The target is a PDZ domain-containing protein from an unclassified Bradyrhizobium, and the sequence shown may be just one domain of it. Its site combines short strands, helices and loops, with hydrophobic side chains alongside several arginines.

Target sequence: MPTPGIAIVAASEAVAARLGTEGLIVVRTAPGSPAERAGIRGVDLSSGTLGDVITAADGKLVRRLSDLTDRIEQIGIGKPVRLSLRCEGGARDADVDIGRAH

The starting design is a 91-residue minibinder: MSKKLKKILKKLARYFLSEGDGVSPDDIFEVIENFLIFYKKMKKRNKKFGKAVKEDLIKEGLITEEEYDEFFENDFEILKKDRKKLAKELQ

Here is the predicted structure of the unmutated complex.
Amino acid sequence: MPTPGIAIVAASEAVAARLGTEGLIVVRTAPGSPAERAGIRGVDLSSGTLGDVITAADGKLVRRLSDLTDRIEQIGIGKPVRLSLRCEGGARDADVDIGRAH
Amino acid sequence: MSKKLKKILKKLARYFLSEGDGVSPDDIFEVIENFLIFYKKMKKRNKKFGKAVKEDLIKEGLITEEEYDEFFENDFEILKKDRKKLAKELQ
């Protein structure tokens, strides 16, 4: 059975805690992925700074990867999930289409 | 050092990264290598973060202080051939 996903790699809860970050730190998005097409940014290797942090999915708080993937599995492939995102200087929402992970 | 490097990389990946959403085995070591570059830069700018992560890695028995110093205090890069070999071994 194909697993629904948006194709990100996230930092662990331990790293987020040590950075004082509430939410799921995006390390990178896969090229051509729903997350990339939605404009979600991973960490910046050249400056050593964070990109986007996912703080909620469909209005429910995201603290760890399973919070996100549980919601994505409930929604299913071919539909969007609305992510709340935080970066340096602001917050925004993005609708991200759910694809196949495999 | 190649066997030691592989063990260190596996432990670091488990500490730094959540178990993934949509990452192929072939990509995971590129992600780890890139995150380690990021980590080296971040710890230079944020000494408290670097100290806290070092303490976490050592206190939880993930790596020794000698292993940390060898890996993070020395300049080295993971060769492309080593990345592919490590990816296969983790599958």

All structures here are computed, and each effect reflects a model's rating of the interface, not a measurement. Every swap is in the binder, and each variant is compared with the baseline, the best design so far.

What happens when E19P, N34G and K41F are made together? Binder E19 grazes target L65, N34 rests on target L45, and K41 hydrogen-bonds to the backbone of target L45 and S46. The variant is a far poorer predicted binder. F41 lies against target L19, G48 and L50, while binder V31 and F35 lose their hold on the target's strands. Any of the swaps could be responsible.

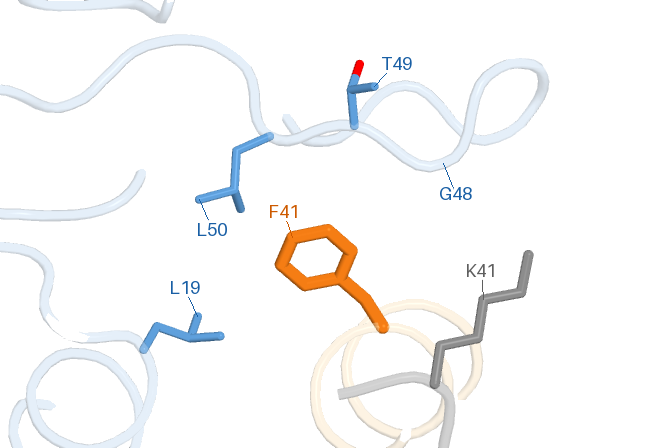
K41F with the old binder laid onto the new pose, showing the old side chain in gray, the new one in orange and target L19, G48, T49 and L50 in blue. Here and below, any dashes link polar atoms that lie close in one sampled model; the description keeps to bonds found in a majority of the models.

What does K40E do? Binder K40, in the second helix, has no steady contact with the target. The swap is predicted to be beneficial and enters the baseline. E40 makes no steady contact either, but binder F35, F38 and V53 now reach target V43, L50 and R18, respectively. The effect seems indirect, perhaps through the helix's charge balance or seating.

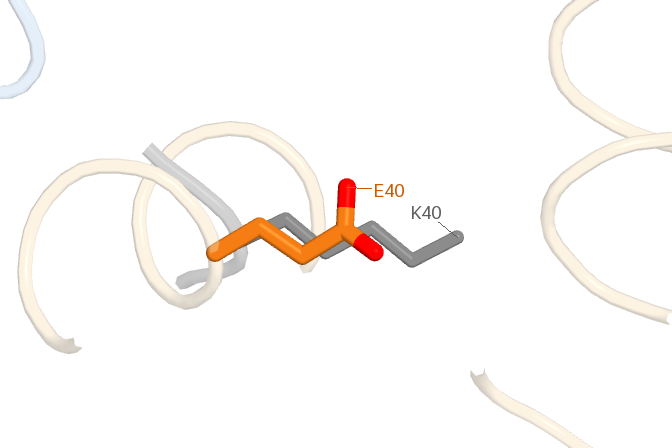
K40E, with no target residue near enough to be drawn.

How does K41F fare alone? Binder K41 bonds to the backbone of target L45 and S46 and leans on G48. The swap is predicted to be strongly deleterious. F41 meets target V43 and G48 through L50, but the pose shifts, and binder L17 and V31 lose their strand contacts. A ring cannot replace lysine's hydrogen bonds, which probably help position the helix.

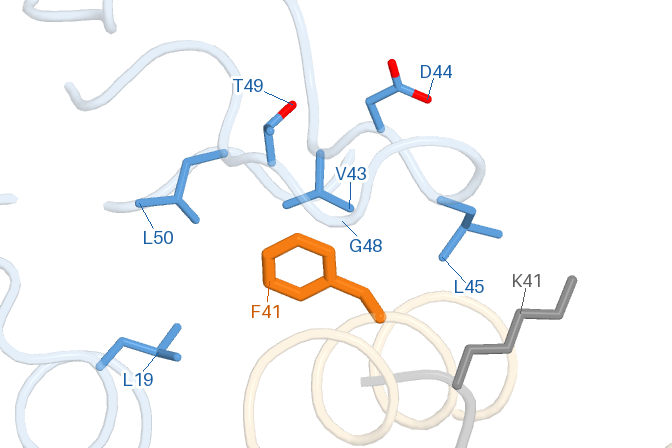
K41F near target V43, L45, G48 and L50, with the old binder laid onto the new pose.

What comes of D27V? Binder D27 only brushes target R28. The swap is predicted to be neutral, so the baseline stays. The valine has no steady contact, suggesting that the acid contributes little.

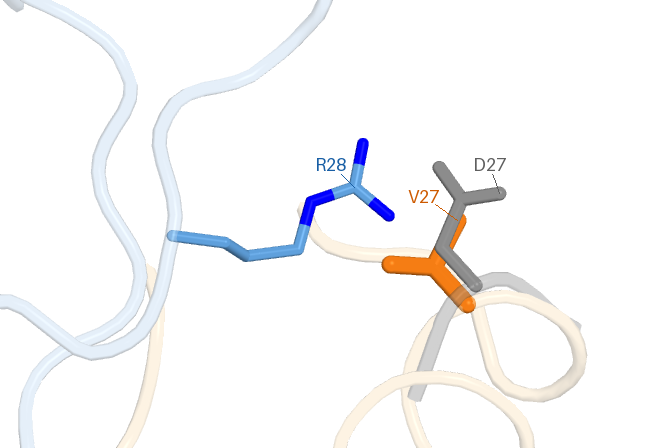
D27V beside target R28.

How does V53Q affect the design? Binder V53, in the third helix, lies against target R18. The result is a much poorer predicted binder. Q53 makes no steady contact, and binder A52 and Y15 lose target R18 and A14, respectively. A longer, polar side chain may disturb how this helix sits, despite new contacts elsewhere.

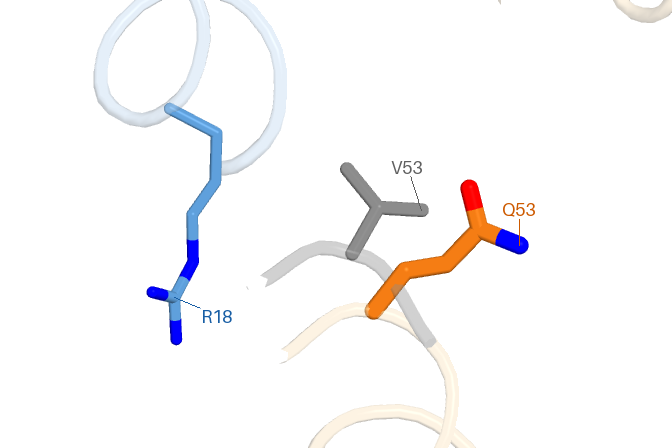
V53Q beside target R18.

What follows from combining F38D, R45G and D56G? Binder F38 covers target V43 and G48 through L50, R45 bonds to the backbone of target S47 and G48, and D56 forms a salt bridge with target R18. The combination is predicted to be strongly deleterious, and no reliable pose emerges. Removing a hydrophobic contact and polar links at once is a plausible cause, though their shares are unknown.

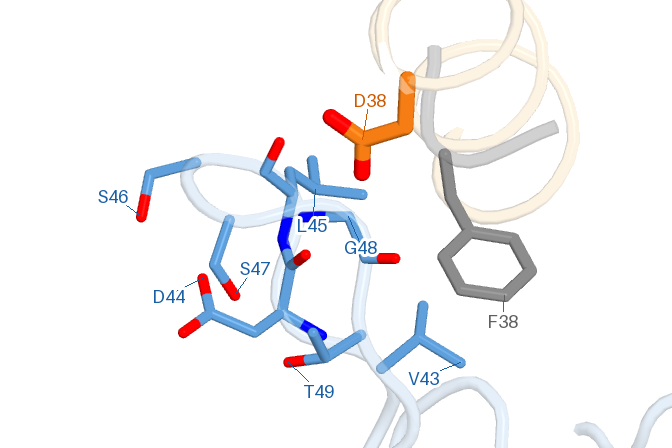
F38D laid onto the earlier design's pose, beside target V43 through T49.

What is the effect of F35L? Binder F35 sits on target V27 and V43. The variant is a far poorer predicted binder. L35 has no steady target contact, and binder L17 loses target V27. Leucine is still hydrophobic, but apparently lacks the ring's reach across this patch.

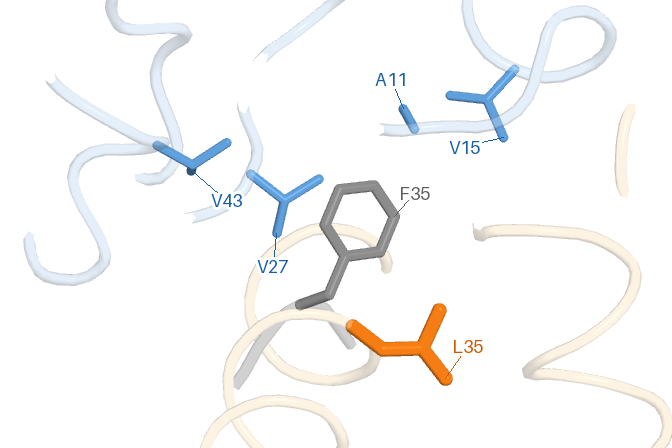
F35L among target A11, V15, V27 and V43.

How do S18E, G20P and D27V act together? Binder S18 pairs backbone to backbone with target A10 and touches L65, G20 pairs likewise with target I8, and D27 grazes target R28. This is a better predicted binder, and all three swaps join the baseline. E18 keeps the pairing, lies along target A10 through S12 and L65, and hydrogen-bonds to the backbone of target E13 and L65. P20 gives up the I8 bond but may stiffen the loop. Since D27V alone is neutral, the loop swaps are the likelier source, though neither is isolated.

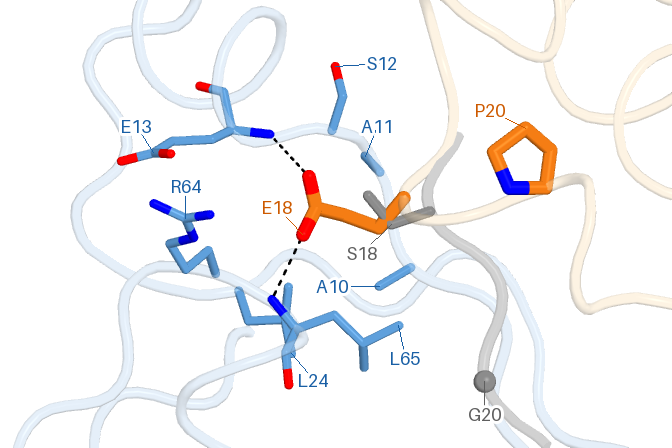
S18E and G20P, with target A10 through E13, L24, R64 and L65.

What about Y15N, F16L and K41E together? Binder Y15 and F16 make backbone hydrogen bonds with target S12 and cover V15, with Y15 also on A14; K41 holds the target's L45–G48 loop. The set is predicted to be strongly deleterious, leaving no trustworthy pose. Smaller side chains may uncover the target helix, and glutamate cannot donate lysine's hydrogen bonds, but the effects cannot be separated.

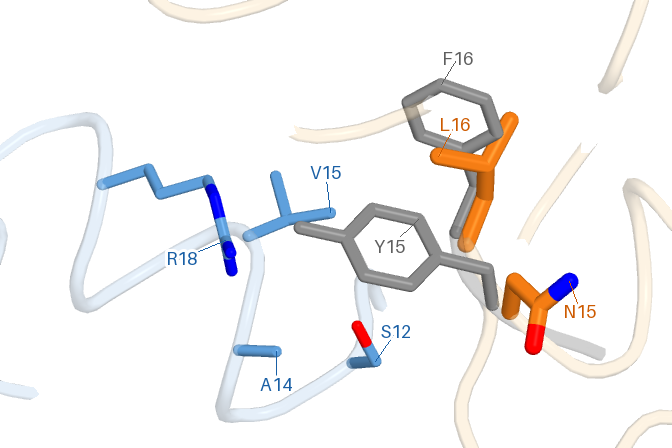
F16L and Y15N near target S12, A14, V15 and R18.

Where do V31D, F35V and K41S lead? Binder V31 touches target V9 and R28, F35 now spans target A11, V27 and V43, and K41 bonds to the backbone of target L45 and S46. Together the swaps are predicted to be deleterious. D31 gains a salt bridge with target R28, but V35 keeps only target V27, and S41 bonds to target G48 instead. The new charge pair seems not to offset the shorter side chains' losses.

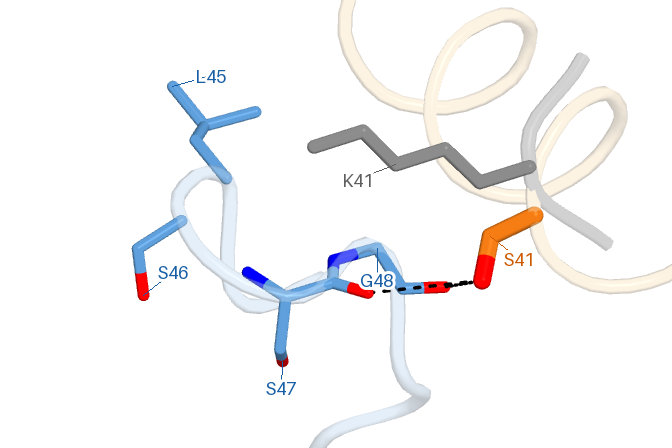
K41S beside target L45, S46, S47 and G48.

What does L17F bring? Binder L17, in the loop, rests on target V9. The variant is a much poorer predicted binder. F17 adds target V27, yet binder E18, E19 and F35 lose target A11, L65 and V43, respectively. The ring probably crowds its neighbours out of place.

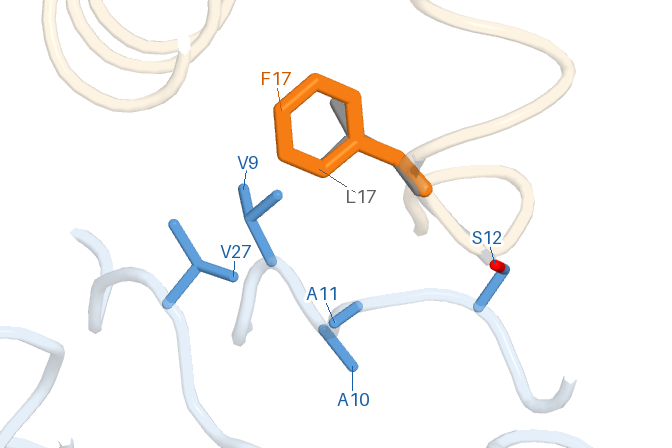
L17F near target V9 through S12 and V27.

How does E18Y turn out? Binder E18 pairs with target A10 and bonds to the backbone of target E13 and L65. The swap is predicted to be deleterious. Y18 spreads onto target L24 and R64 but loses the hydrogen bond to L65. Glutamate's carboxylate, well suited to accepting bonds from backbone NH groups, may be worth more than extra surface.

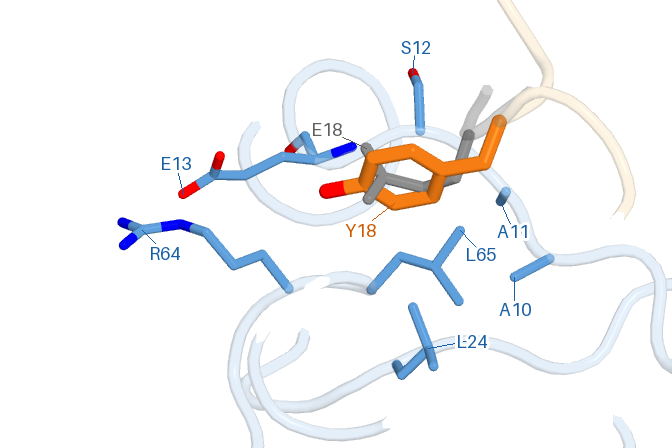
E18Y among target A10 through E13, L24, R64 and L65.

What happens with V31L, F35Y and R45Q? Binder V31 meets target V9 and R28, F35 spans target A11, V27 and V43, and R45 bonds to the backbone of target S47 and G48. The variant is a far poorer predicted binder. L31 adds target V27, but Y35 only skims the surface and Q45 has no steady contact. Either loss could outweigh the added contact.

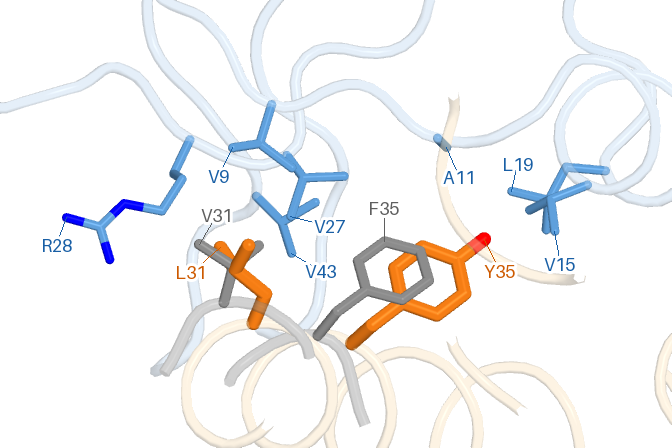
F35Y and V31L near target V9, A11, V15, V27, R28 and V43.

How does L17Y compare with the baseline? Binder L17 contacts target V9. This swap is predicted to be strongly deleterious. Like F17, Y17 reaches target V27 while binder E18, E19 and F35 lose the same contacts, which points to ring bulk as the likely problem.

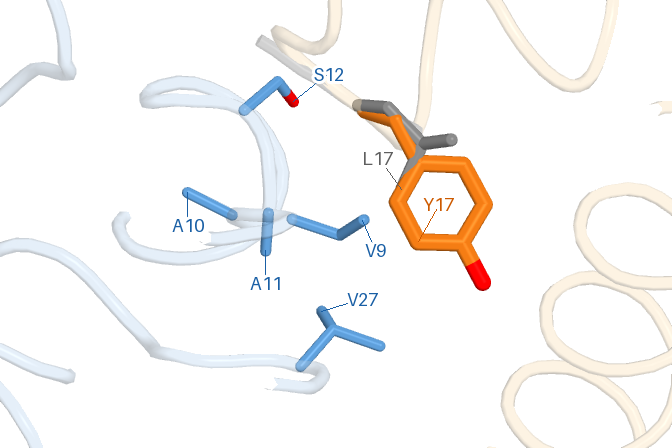
L17Y near target V9 through S12 and V27.

What does K41Y change? Binder K41 bonds to the backbone of target L45 and S46 and touches G48. The variant is a poorer predicted binder. Y41 keeps only the G48 contact. As with phenylalanine and serine, the original hydrogen bonds vanish, suggesting that lysine's long, flexible donor suits this loop.

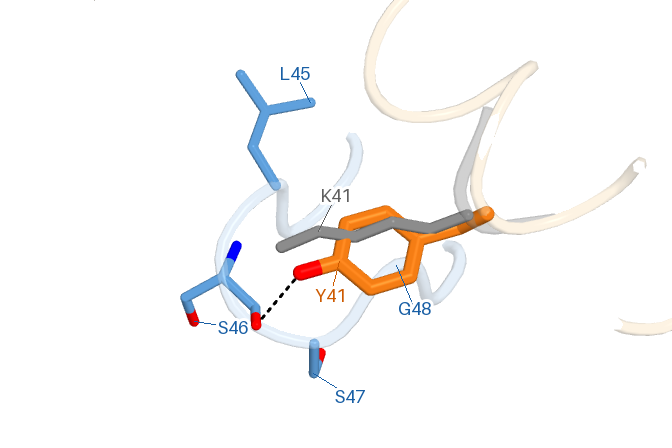
K41Y beside target L45, S46, S47 and G48.

What does F35Y do by itself? Binder F35 bridges target A11, V27 and V43. The prediction is strongly deleterious. Y35 retains only target V27, probably because a hydroxyl fits badly into this nonpolar patch. This swap could therefore account for much of the loss seen alongside V31L and R45Q.

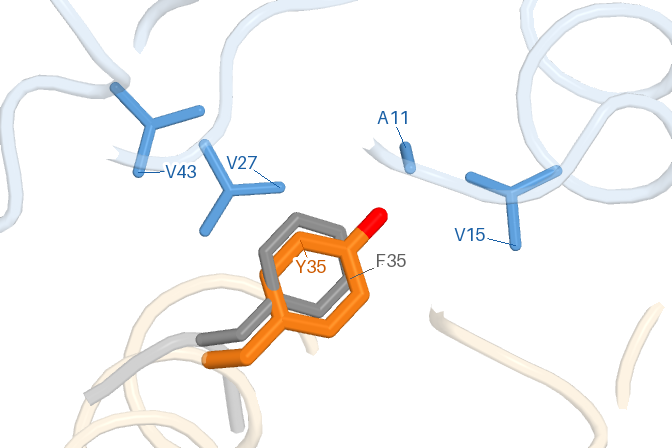
F35Y among target A11, V15, V27 and V43.

And what of F38Y? Binder F38 lies on target V43, G48, T49 and L50. A poorer predicted binder results. Y38 touches the same residues, but binder K41 and R45 lose their bonds to target S46 and S47, respectively. The hydroxyl may nudge the target loop out of alignment.

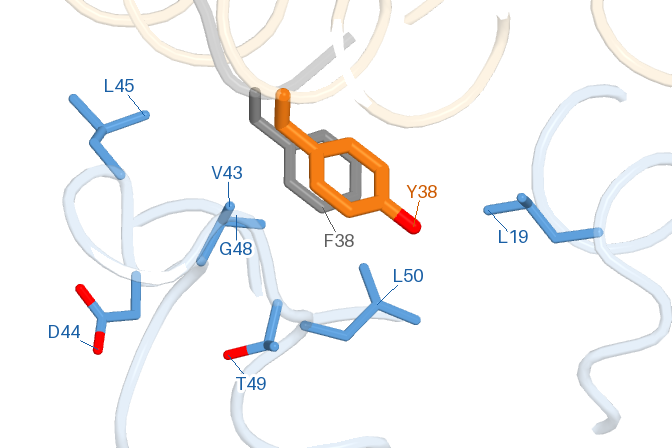
F38Y near target L19, V43, L45 and G48 through L50.

How do F35T, F38L and R45E fare together? Binder F35 and F38 share target V43 and cover the patches on either side, while R45 bonds to the backbone of target S47 and G48. The combination is predicted to be deleterious. T35 just grazes target V27, L38 touches target L45 and G48, and E45 has no steady contact. Lost packing and hydrogen bonds probably both count, though the contacts do not explain why the drop is milder than for F35L alone.

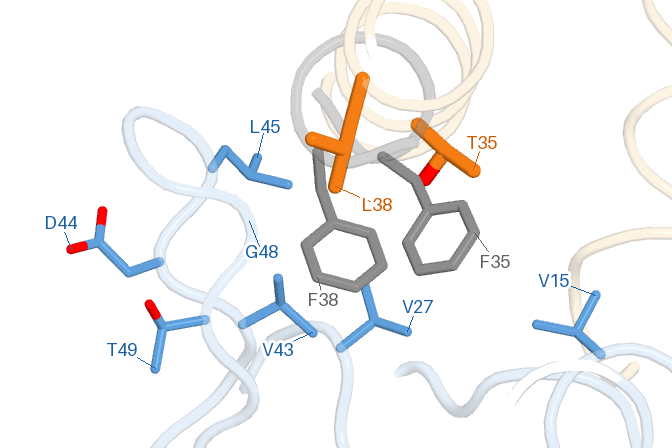
F38L and F35T near target V15, V27, V43, L45, G48 and T49.

What results from Y15W, F16Q and E18K? Binder Y15 and F16 cover target V15 and bond to S12, while E18 bonds to the backbone of target A10, E13 and L65. The variant is a far poorer predicted binder, with no dependable pose. Lysine cannot accept hydrogen bonds as glutamate does, and Q16 replaces a nonpolar ring, but no single swap can be blamed.

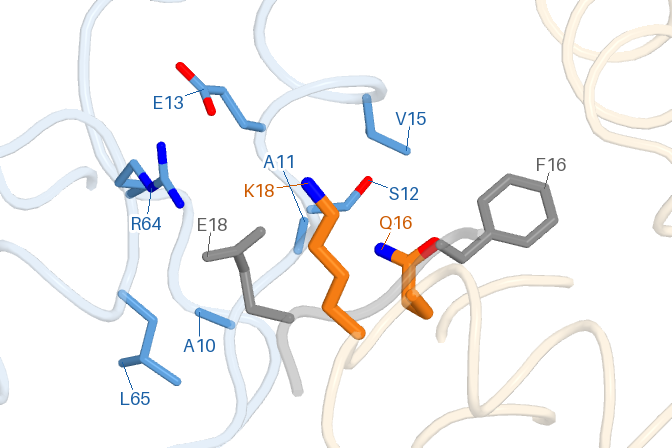
E18K and F16Q laid onto the earlier design's pose, near target A10 through E13, V15, R64 and L65.

The best design carries S18E, G20P, D27V and K40E. It is a far better predicted binder than the start, and its interface is modelled with confidence.

Final sequence: MSKKLKKILKKLARYFLEEPDGVSPDVIFEVIENFLIFYEKMKKRNKKFGKAVKEDLIKEGLITEEEYDEFFENDFEILKKDRKKLAKELQ

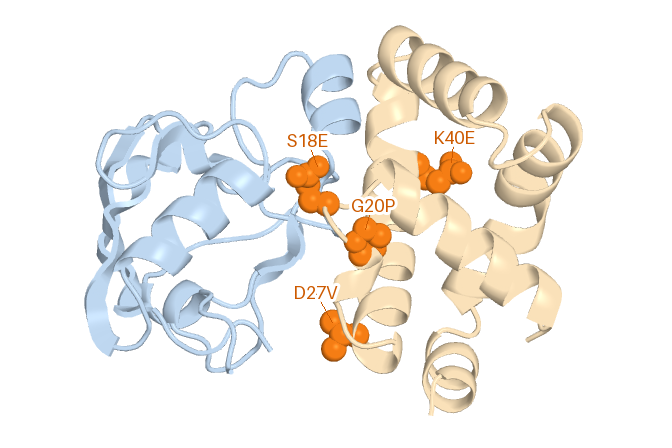
The whole final complex, with the target in pale blue, the binder in pale orange and side chains that differ from the start as orange spheres.

For this target, the predictions favor a binder loop that pairs with the backbone of target A10, with leucine at binder position 17 against target V9 and glutamate at 18 bonding to the backbone of target E13 and L65. They favor phenylalanine at binder positions 35 and 38, over the nonpolar surface around target V27, V43 and L50, and lysine at 41 to bond with the target's L45–S46 backbone. Away from the main contacts, they prefer binder E40 to lysine and V53 to glutamine.

Binder Y15 and F16 on target V15, V31 on target V9 and R28, R45 on the target loop and D56 opposite target R18 also carry the modelled interface, though they are changed only in combinations. The predictions argue against aromatic rings at binder positions 17, 18 and 41, tyrosine at 35 or 38, and smaller side chains at 35. Extra contact at one position is not favored when it costs backbone hydrogen bonds or displaces neighbours.